# Reading substitutions at an antibody interface with a DUF600 protein

The target is a DUF600 family protein from an Anaerolineae bacterium, and the sequence used here may be one domain of it. Its site spans a helical face and neighboring strands and loops. The binder is an antibody Fv.

Target: MMSERGFFDLTDTPTEEIYQVIGQFIAGAIPEAWLSATAYAEIEEEDHGLTFGVYVPAVAPDSIRDFAAGAELYLAFDELRRRLRKPGQVPWVKAQFTVQRDGRFDLEFTYPEDA

Starting Fv: VH: QVQLVQSGAEVKKPGSSVKVSCKASGGSLRSNTISWVRQAPGQGLEWMGGILPLVDKTNYAQKFQGRVTITADESTSTAYMELSSLRSEDTAVYYCARYLWGSKVQEDGTPDLTVIWGQGTTVTVSS VL: QSALTQPASVSASPGQSITISCTGTSSDVGDNAAVSWYQQHPGKAPKLLIFDDDERASGVSHRFSGSKSGNTASLTISGLQAEDEADYYCASLYDVLNYVFGTGTKVTVL

The predicted pose of the binder on its target:
């Protein structure tokens, strides 16, 4: 049940829609009812980094389980990295997207120190 | 500025099916959560089901399970709700609604959480 | 599948304040449940007023406020005006593909 619509290329996707793309791939990757989920991206250079994710299952709210963060999540974070870069600012190296089951999210970036 | 434009009113006989369309303009449908909600005359709002188009994930309210099918066509930016085996109590206004995932006010650049509704489609089921 | 319980109707005079209750279970309204409020004028689609229990949607008058205590969420309309006469629904968004609406409250401005 993976979506391949649009040959998964975010070049023409408006920035505000990329947040929705991230949310959908998180929700689609979790195989059970959940309360919150976090996707992490660590990107050090072009086409080099990792993404991973955890969630709090509804049946066990004191626990944390992993979900498989696929290439689509990596590509979405990498596109945000490219687009949200301000002139003269080095790109972020870590991102954290935390979404609640109702679609509310928080997005945090970590930049290299010495900024 | 995404807007949802629904197909026109329909009159149907009991036992038939209806397929209501909901076209998104000003944005891509694939990046949206689409819900279908109906309202019978003089009654409250009733959630029927929804879809995450990008990952093709659907869920239906138990009352409609087996009679409702929700789909999306990304090439035309249109979502569909089909309700089969119609009965007189299915007479209602049918709405599509787009739920945007959003953040609380924080750093700039993140979208607000919002819900955008279509104008509604009246379906009348009568002999 | 259970609708959230709201009073059927509430009325008050212009300038007064009203509060509409929305009662469910701990899973519907209580811990971790997010409650939204919608306004619906006759013949029109609903309009989002409040989300996340107490956050106003963009463009919504500060006369509208939301709160939650225990298994009851509340919508307060202060400074009641004629255009506030409408139906009001709470909703619990258990997840993005699962809604539960309240029974609805008709507000009448006397």
């Amino acid at each position: 049940m993976m979506s391949e619509r649009g040959f998964f290329d975010l070049t023409d996707t408006p920035t505000e829609e990329i947040y929705q793309v991230i949310g959908q791939f998180i929700a689609g990757a979790i195989p059970e009812a959940w309360l919150s989920a976090t996707a992490y991206a660590e990107i050090e250079e072009e086409d080099h980094g990792l993404t991973f994710g955890v969630y709090v299952p509804a049946v066990a709210p004191d626990s944390i389980r992993d979900f498989a963060a696929g290439a689509e999540l990596y590509l979405a974070f990498d596109e945000l990295r490219r687009r949200l870069r301000k002139p003269g600012q080095v790109p972020w190296v870590k991102a954290q997207f935390t979404v609640q089951r109702d679609g509310r999210f928080d997005l945090e970036f970590t930049y290299p120190e010495d900024a | 500025q995404v807007q949802l434009v629904q197909s026109g009113a329909e009159v149907k006989k009991p036992g038939s099916s209806v397929k209501v369309s909901c076209k998104a303009s000003g944005g891509s449908l694939r990046s949206n959560t689409i819900s279908w909600v109906r309202q019978a005359p003089g009654q409250g709002l009733e959630w029927m089901g929804g879809i995450l188009p990008l990952v093709d994930k659907t869920n239906y309210a138990q009352k409609f399970q087996g009679r409702v099918t929700i789909t999306a066509d990304e090439s035309t930016s249109t979502a569909y709700m089909e309700l089969s085996s119609l009965r007189s109590e299915d007479t209602a206004v049918y709405y599509c609604a787009r739920y945007l995932w959003g953040s609380k006010v924080q750093e700039d650049g993140t979208p607000d959480l919002t819900v955008i509704w279509g104008q509604g489609t009246t379906v009348t089921v009568s002999s | 599948q259970s609708a959230l319980t709201q009073p059927a109707s509430v009325s008050a005079s212009p300038g007064q304040s009203i509060t509409i209750s929305c009662t469910g279970t701990s899973s519907d309204v209580g811990d971790n449940a997010a409650v939204s409020w919608y306004q619906q004028h006759p013949g029109k689609a609903p309009k989002l007023l409040i989300f996340d229990d107490d956050e106003r949607a963009s463009g919504v008058s500060h006369r509208f406020s939301g709160s939650k205590s225990g298994n009851t969420a509340s919508l307060t309309i202060s400074g009641l005006q004629a255009e506030d006469e409408a139906d009001y629904y709470c909703a619990s968004l258990y997840d993005v593909l699962n809604y539960v609406f309240g029974t609805g409250t008709k507000v009448t401005v006397l």

Binder residues carry H: for the heavy chain or L: for the light chain, and target residues have no prefix. Numbering is sequential along each chain. All structures and outcomes here come from computational prediction rather than experiment.

Initially, CDR-H1 and CDR-H2 lie along the helix around Q24, CDR-H3 reaches from Q20 to F105, and CDR-L3 meets R101 and D102. Each variant is built on, and compared with, the best design so far, called the incumbent.

## 1. H:L52H

H:L52H is computed to be strongly unfavorable. In CDR-H2, the leucine packs against Q24, whereas the histidine variant has no reliable pose. A flat, polar ring may fit poorly where an aliphatic side chain sits. The starting design remains the incumbent.

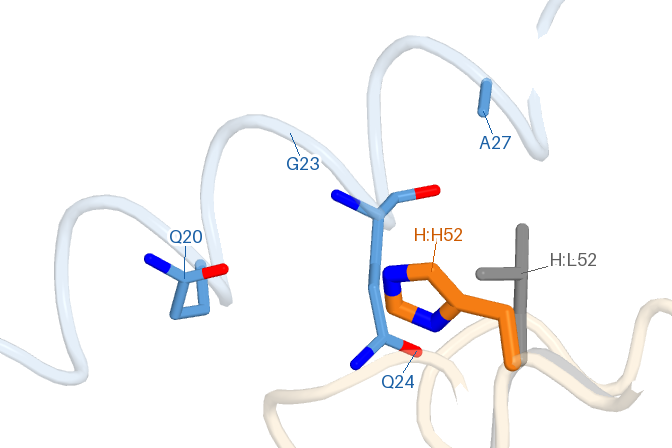
H:L52H overlaid on the incumbent's pose near Q20, G23, Q24 and A27, with the old side chain gray, the new one orange and target residues blue. These views use one predicted model apiece and draw its polar contacts as dashes; the text follows the consensus of the predictions, so the two can differ.

## 2. H:L54E

The H:L54E variant is computed to be unfavorable and is dropped. This CDR-H2 leucine rests on V21, Q24 and F25, and its backbone hydrogen-bonds to Q24. With glutamate, the placement becomes uncertain, plausibly because a largely nonpolar patch cannot repay the cost of burying a charge.

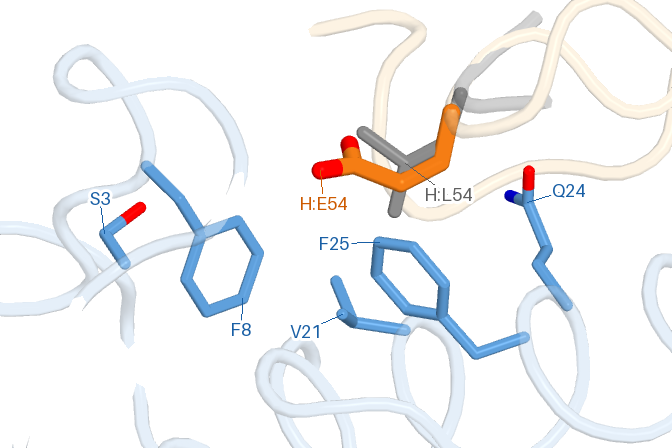
H:L54E beside F8, V21, Q24 and F25.

## 3. H:W101Y

In CDR-H3, H:W101Y is computed to be unfavorable. Tryptophan packs against G23, V99, G103 and F105. Tyrosine keeps the backbone hydrogen bond to Q20 but, in a shifted pose, lies along D102 through F105. The H:S31 backbone gains a bond to Q24, while H:G102 loses its backbone pairing with F105. The phenol may suit this surface less well, though the rearrangement obscures the cause. Tryptophan stays.

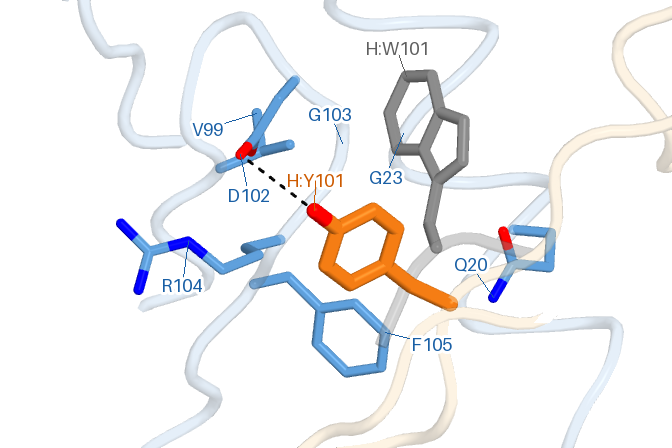
H:W101Y among Q20, G23, V99, D102, G103 and F105.

## 4. H:S31K

H:S31K, in CDR-H1, is computed to be roughly neutral. Serine hydrogen-bonds to E17. Lysine instead lies against T13 and V21, with a backbone bond to Q24. As the pose moves, H:R98 forms a salt bridge with E17, but H:W101 leaves G23 and V99, and H:G102 unpairs from F105. Gains and losses seem to cancel, and the incumbent stands.

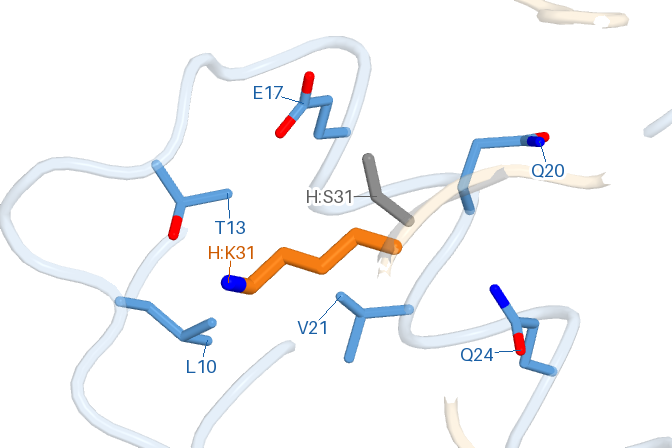
H:S31K near T13, E17, V21 and Q24.

## 5. H:L52R and H:V55G

Together, H:L52R and H:V55G are computed to be strongly unfavorable. The original CDR-H2 side chains cover Q24 (H:L52) and F25 and G28 (H:V55), but the variant cannot be placed reliably. Arginine adds bulk and charge, while glycine removes a nonpolar side chain. Either could be responsible, and neither is kept.

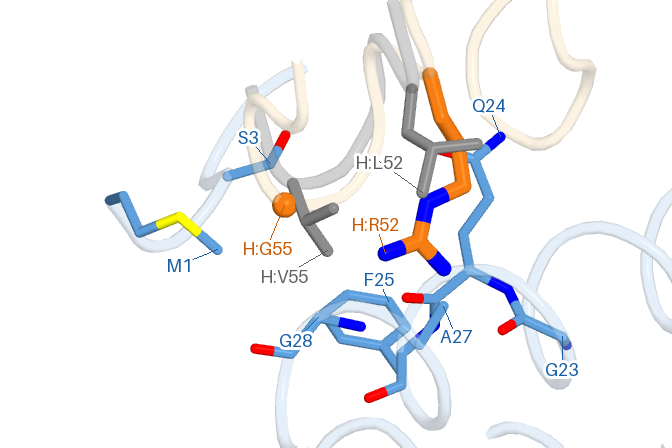
H:L52R and H:V55G overlaid on the incumbent's pose near Q24, F25, A27 and G28.

## 6. H:G27V

With H:G27V, the computed outcome is essentially unchanged. The CDR-H1 glycine makes no consistent target contact, and valine only grazes E17. Elsewhere, H:K57 gains a hydrogen bond to the I30 backbone. The position appears too peripheral for added bulk to matter, and glycine stays.

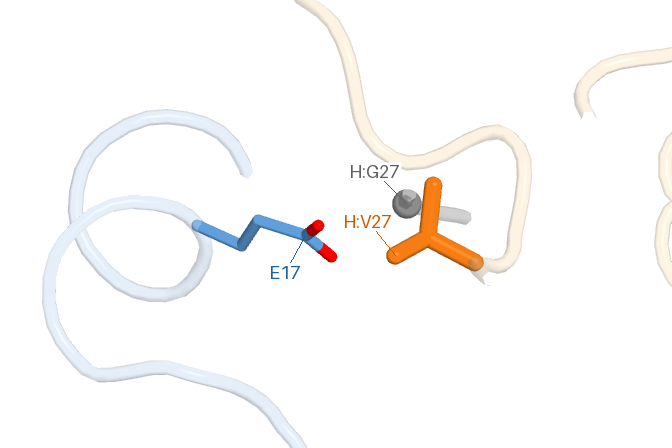
H:G27V beside E17.

## 7. H:K104R

H:K104R is computed to be favorable and becomes the incumbent. The CDR-H3 lysine only brushes F105, whereas arginine packs against D106 and pairs backbone to backbone with L107. Its broad, positive guanidinium group plausibly suits this acidic spot on the strand.

The pose also shifts. H:W101 trades G23 and V99 for D102, and the H:S31 backbone bonds to Q24. H:G102 unpairs from F105, as in variants 3 and 4, so that loss alone does not decide an outcome.

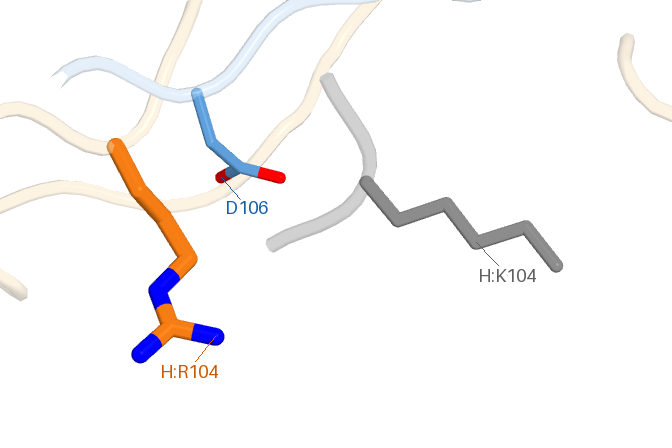
H:K104R near D106, with the previous binder overlaid on the new pose.

## 8. H:S31D and H:V55D

The combination of H:S31D and H:V55D is computed to be strongly unfavorable. In the incumbent, the H:S31 backbone bonds to Q24 and H:V55 covers F25 and G28. The variant has no dependable pose. One carboxylate could be repelled by E17 and the other could face nonpolar surface, but their effects cannot be separated. Both are discarded.

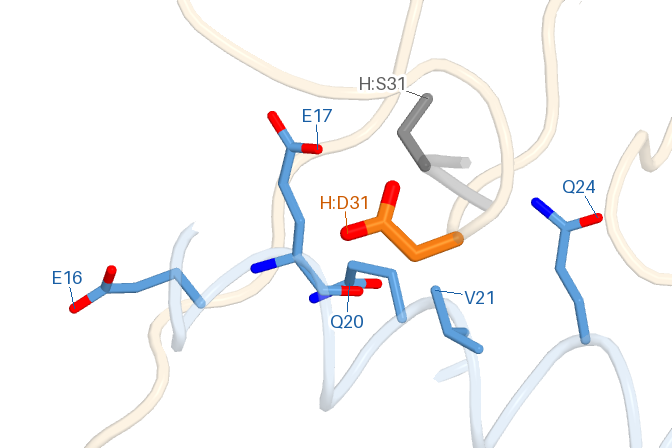
H:S31D overlaid on the incumbent's pose near E16, E17, Q20 and Q24.

## 9. H:D56V and H:W101K

Pairing H:D56V with H:W101K is likewise computed to be strongly unfavorable. H:D56, in CDR-H2, has no stable target contact, while H:W101 lies along D102 through F105 and hydrogen-bonds to the D102 backbone. No clear pose emerges for the variant. Losing the aromatic ring is a plausible cause, though valine could also disturb CDR-H2. The incumbent holds.

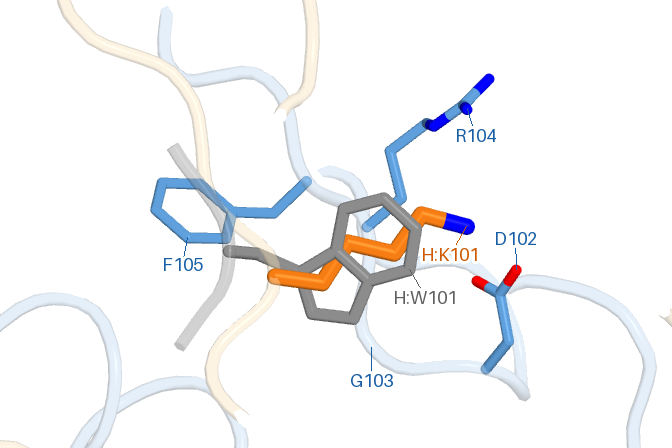
H:W101K overlaid on the incumbent's pose near D102, G103, R104 and F105.

## 10. H:L52T and H:D56F

H:L52T with H:D56F is computed to be strongly unfavorable and is set aside. Only the leucine has a steady contact beforehand, with Q24, and the variant's placement is uncertain. Threonine may be too short and polar, although the new phenylalanine could contribute. Histidine, arginine and threonine at H:52 all appear in much poorer variants, but only histidine is tested alone.

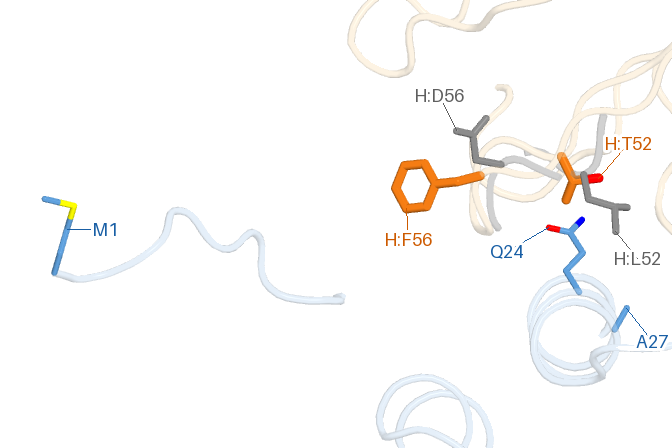
H:L52T and H:D56F near M1, Q24 and A27.

## 11. H:W101F and L:V96L

The variant carrying H:W101F and L:V96L is computed to be favorable, and both substitutions are carried forward. Phenylalanine keeps the packing on D102 and G103 and has a backbone bond to Q20, but gives up R104, F105 and the hydrogen bond to D102. In CDR-L3, valine touches D102, whereas leucine reaches G23, A27, W34 and G103 and pairs with the R101 backbone.

Nearby, L:S27 bonds to R101, L:D95 bonds to the W34 backbone, and L:A34 meets D102, while L:Y94 loses its bond to R101. A smaller ring may complement a longer leucine in the nonpolar space between helix and loop, but neither substitution can be credited alone.

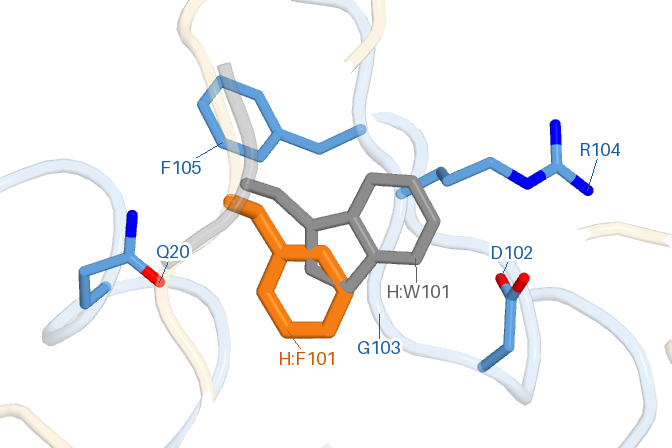
H:W101F among Q20, D102, G103, R104 and F105.

## 12. H:F101W and H:R104K

Restoring the original residues through H:F101W and H:R104K is computed to be unfavorable. Tryptophan regains R104, F105 and the D102 backbone bond. Lysine, however, makes no lasting contact, whereas the incumbent's arginine has a salt bridge to D106 and backbone pairing with L107. H:V105 and H:Q106 also lose their hold on L107. This fits the benefit of arginine in variant 7, although tryptophan may share the blame. Neither reversal is kept.

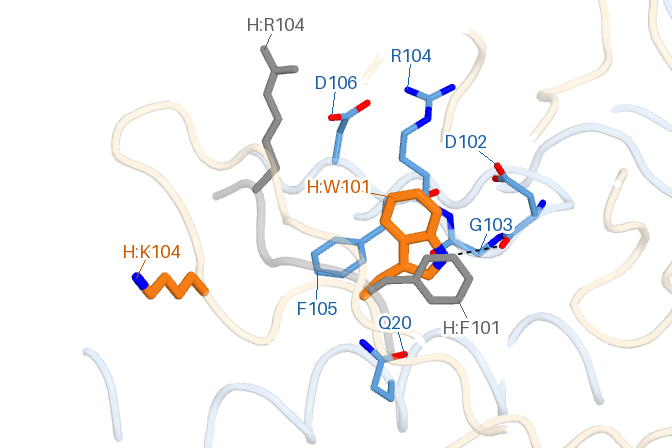
H:F101W and H:R104K near Q20, D102, F105 and D106.

## 13. L:A34Y

In CDR-L1, L:A34Y is computed to be unfavorable. Alanine packs against D102, and tyrosine extends that contact to R101. However, L:D52 loses its packing on R104, H:V105 leaves F109, and H:R104 comes close to the target's like-charged R104. The large ring may displace its neighbors enough to outweigh the added surface. Alanine stays.

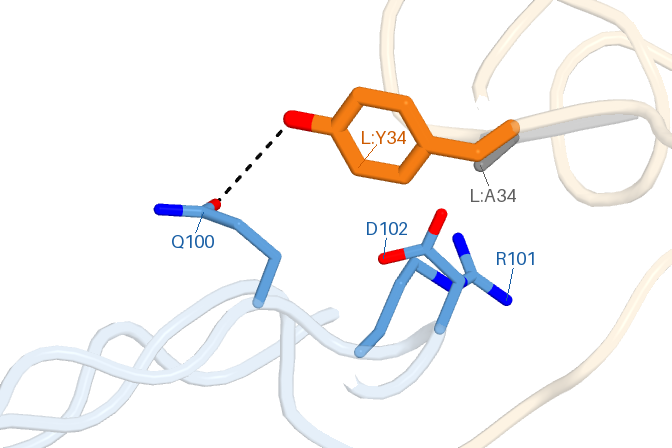
L:A34Y beside Q100, R101 and D102.

## 14. H:S103K and L:N32D

Combined, H:S103K and L:N32D are computed to be favorable, giving a new incumbent. In CDR-H3, serine touches F105, while lysine spans both Y19 and F105, plausibly using its long aliphatic stem against the rings. In CDR-L1, asparagine packs on L35, whereas aspartate only skims L35 and R101, though its charge might complement that arginine.

H:L54 also gains F8, while H:R104 and H:V105 lose contact with L107. Which substitution drives the improvement is unresolved.

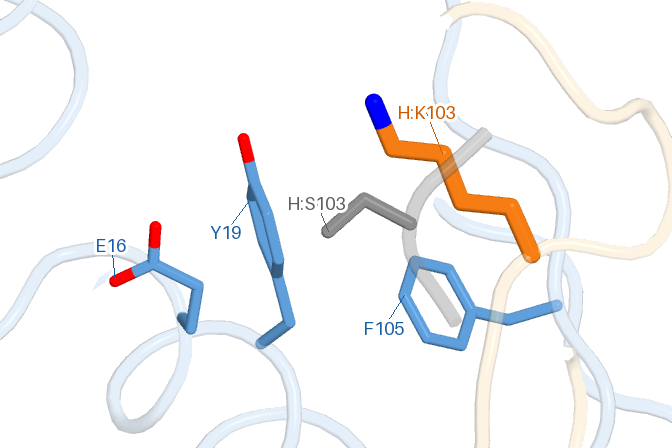
H:S103K near E16, Y19 and F105.

## 15. H:S31T

The conservative H:S31T is computed to be unfavorable, so serine stays. Threonine retains the Q20 packing and backbone bond to Q24, but loses serine's hydrogen bond and packing with E17. H:L54 also leaves F8. The extra methyl may misorient the hydroxyl. Lysine also loses E17 in the neutral variant 4, but there H:R98 may compensate.

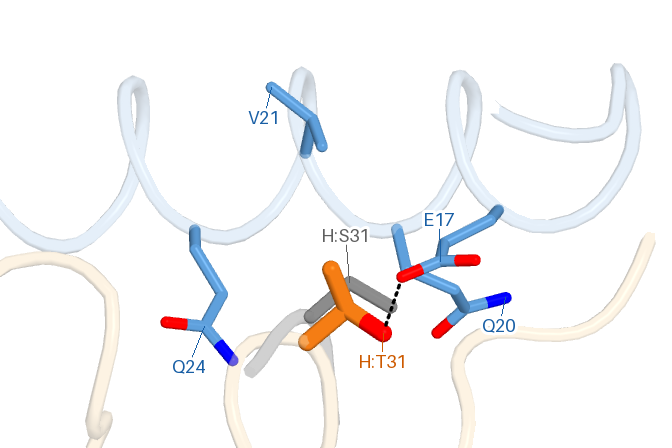
H:S31T among E17, Q20, V21 and Q24.

## 16. H:V55T

H:V55T is computed to be strongly unfavorable and is rejected. Valine covers F25 and G28, while threonine keeps only F25. H:L52 moves from Q24 to A27, and H:R30 and H:S31 lose their polar contacts with E17. Since the two side chains have similar shapes, the likely problem is a hydroxyl replacing a methyl against nonpolar surface.

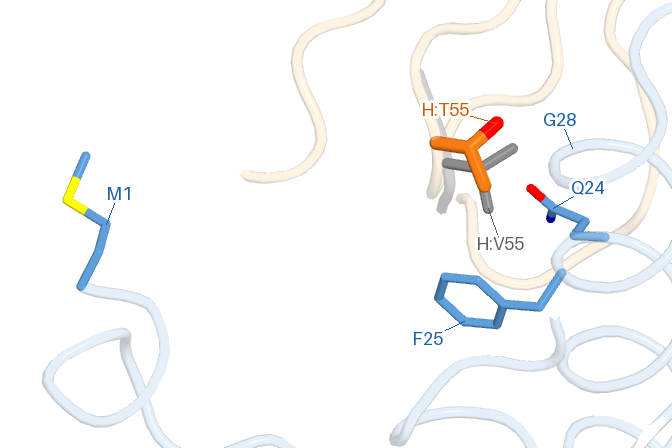
H:V55T near Q24, F25 and G28.

## 17. H:P53T

For H:P53T, the computed result is about even. The CDR-H2 proline scarcely meets Q24, whereas threonine forms a backbone hydrogen bond to it, and H:T33 also bonds to Q24. Meanwhile, H:R30 loses its bonds to T13 and Q24, and H:S31 loses its bond to E17. The exchange apparently brings no net gain, and proline stays.

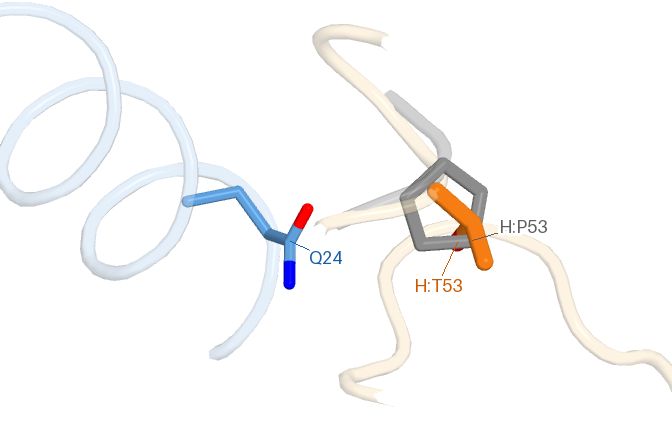
H:P53T beside Q24.

## What this target wants from a binder

The best design overall is variant 14, which carries H:W101F, H:S103K, H:K104R, L:N32D and L:V96L. It is computed to be strongly favorable relative to the start, with a confidently predicted interface.

Final Fv: VH: QVQLVQSGAEVKKPGSSVKVSCKASGGSLRSNTISWVRQAPGQGLEWMGGILPLVDKTNYAQKFQGRVTITADESTSTAYMELSSLRSEDTAVYYCARYLFGKRVQEDGTPDLTVIWGQGTTVTVSS VL: QSALTQPASVSASPGQSITISCTGTSSDVGDDAAVSWYQQHPGKAPKLLIFDDDERASGVSHRFSGSKSGNTASLTISGLQAEDEADYYCASLYDLLNYVFGTGTKVTVL

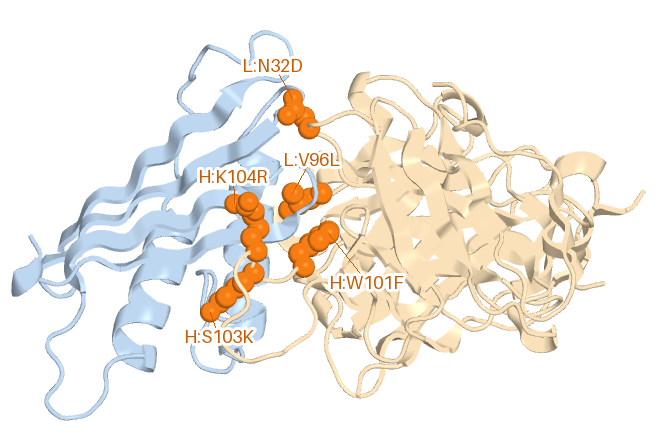
The final complex, with the target pale blue, the binder pale orange and side chains that differ from the start as orange spheres.

Along the helix, the predictions favor aliphatic side chains: H:L52 against Q24, H:L54 over F8, V21 and F25, and H:V55 over F25 and G28. Beside them, the small hydroxyl side chain of H:S31 and the positive H:R30 engage E17, while backbone bonds anchor Q24.

Across the strands and loops, they favor arginine at H:104, facing D106. They also favor phenylalanine at H:101 together with leucine at L:96, which reaches A27 and W34. Lysine at H:103, against Y19 and F105, is supported only in combination with aspartate at L:32.

The predictions argue against polar or charged replacements at H:52, H:54 and H:55, tyrosine at H:101 or L:34, and threonine at H:31. Even a similarly shaped side chain can be costly here, and a new contact appears to help only when it is worth more than the contacts it displaces.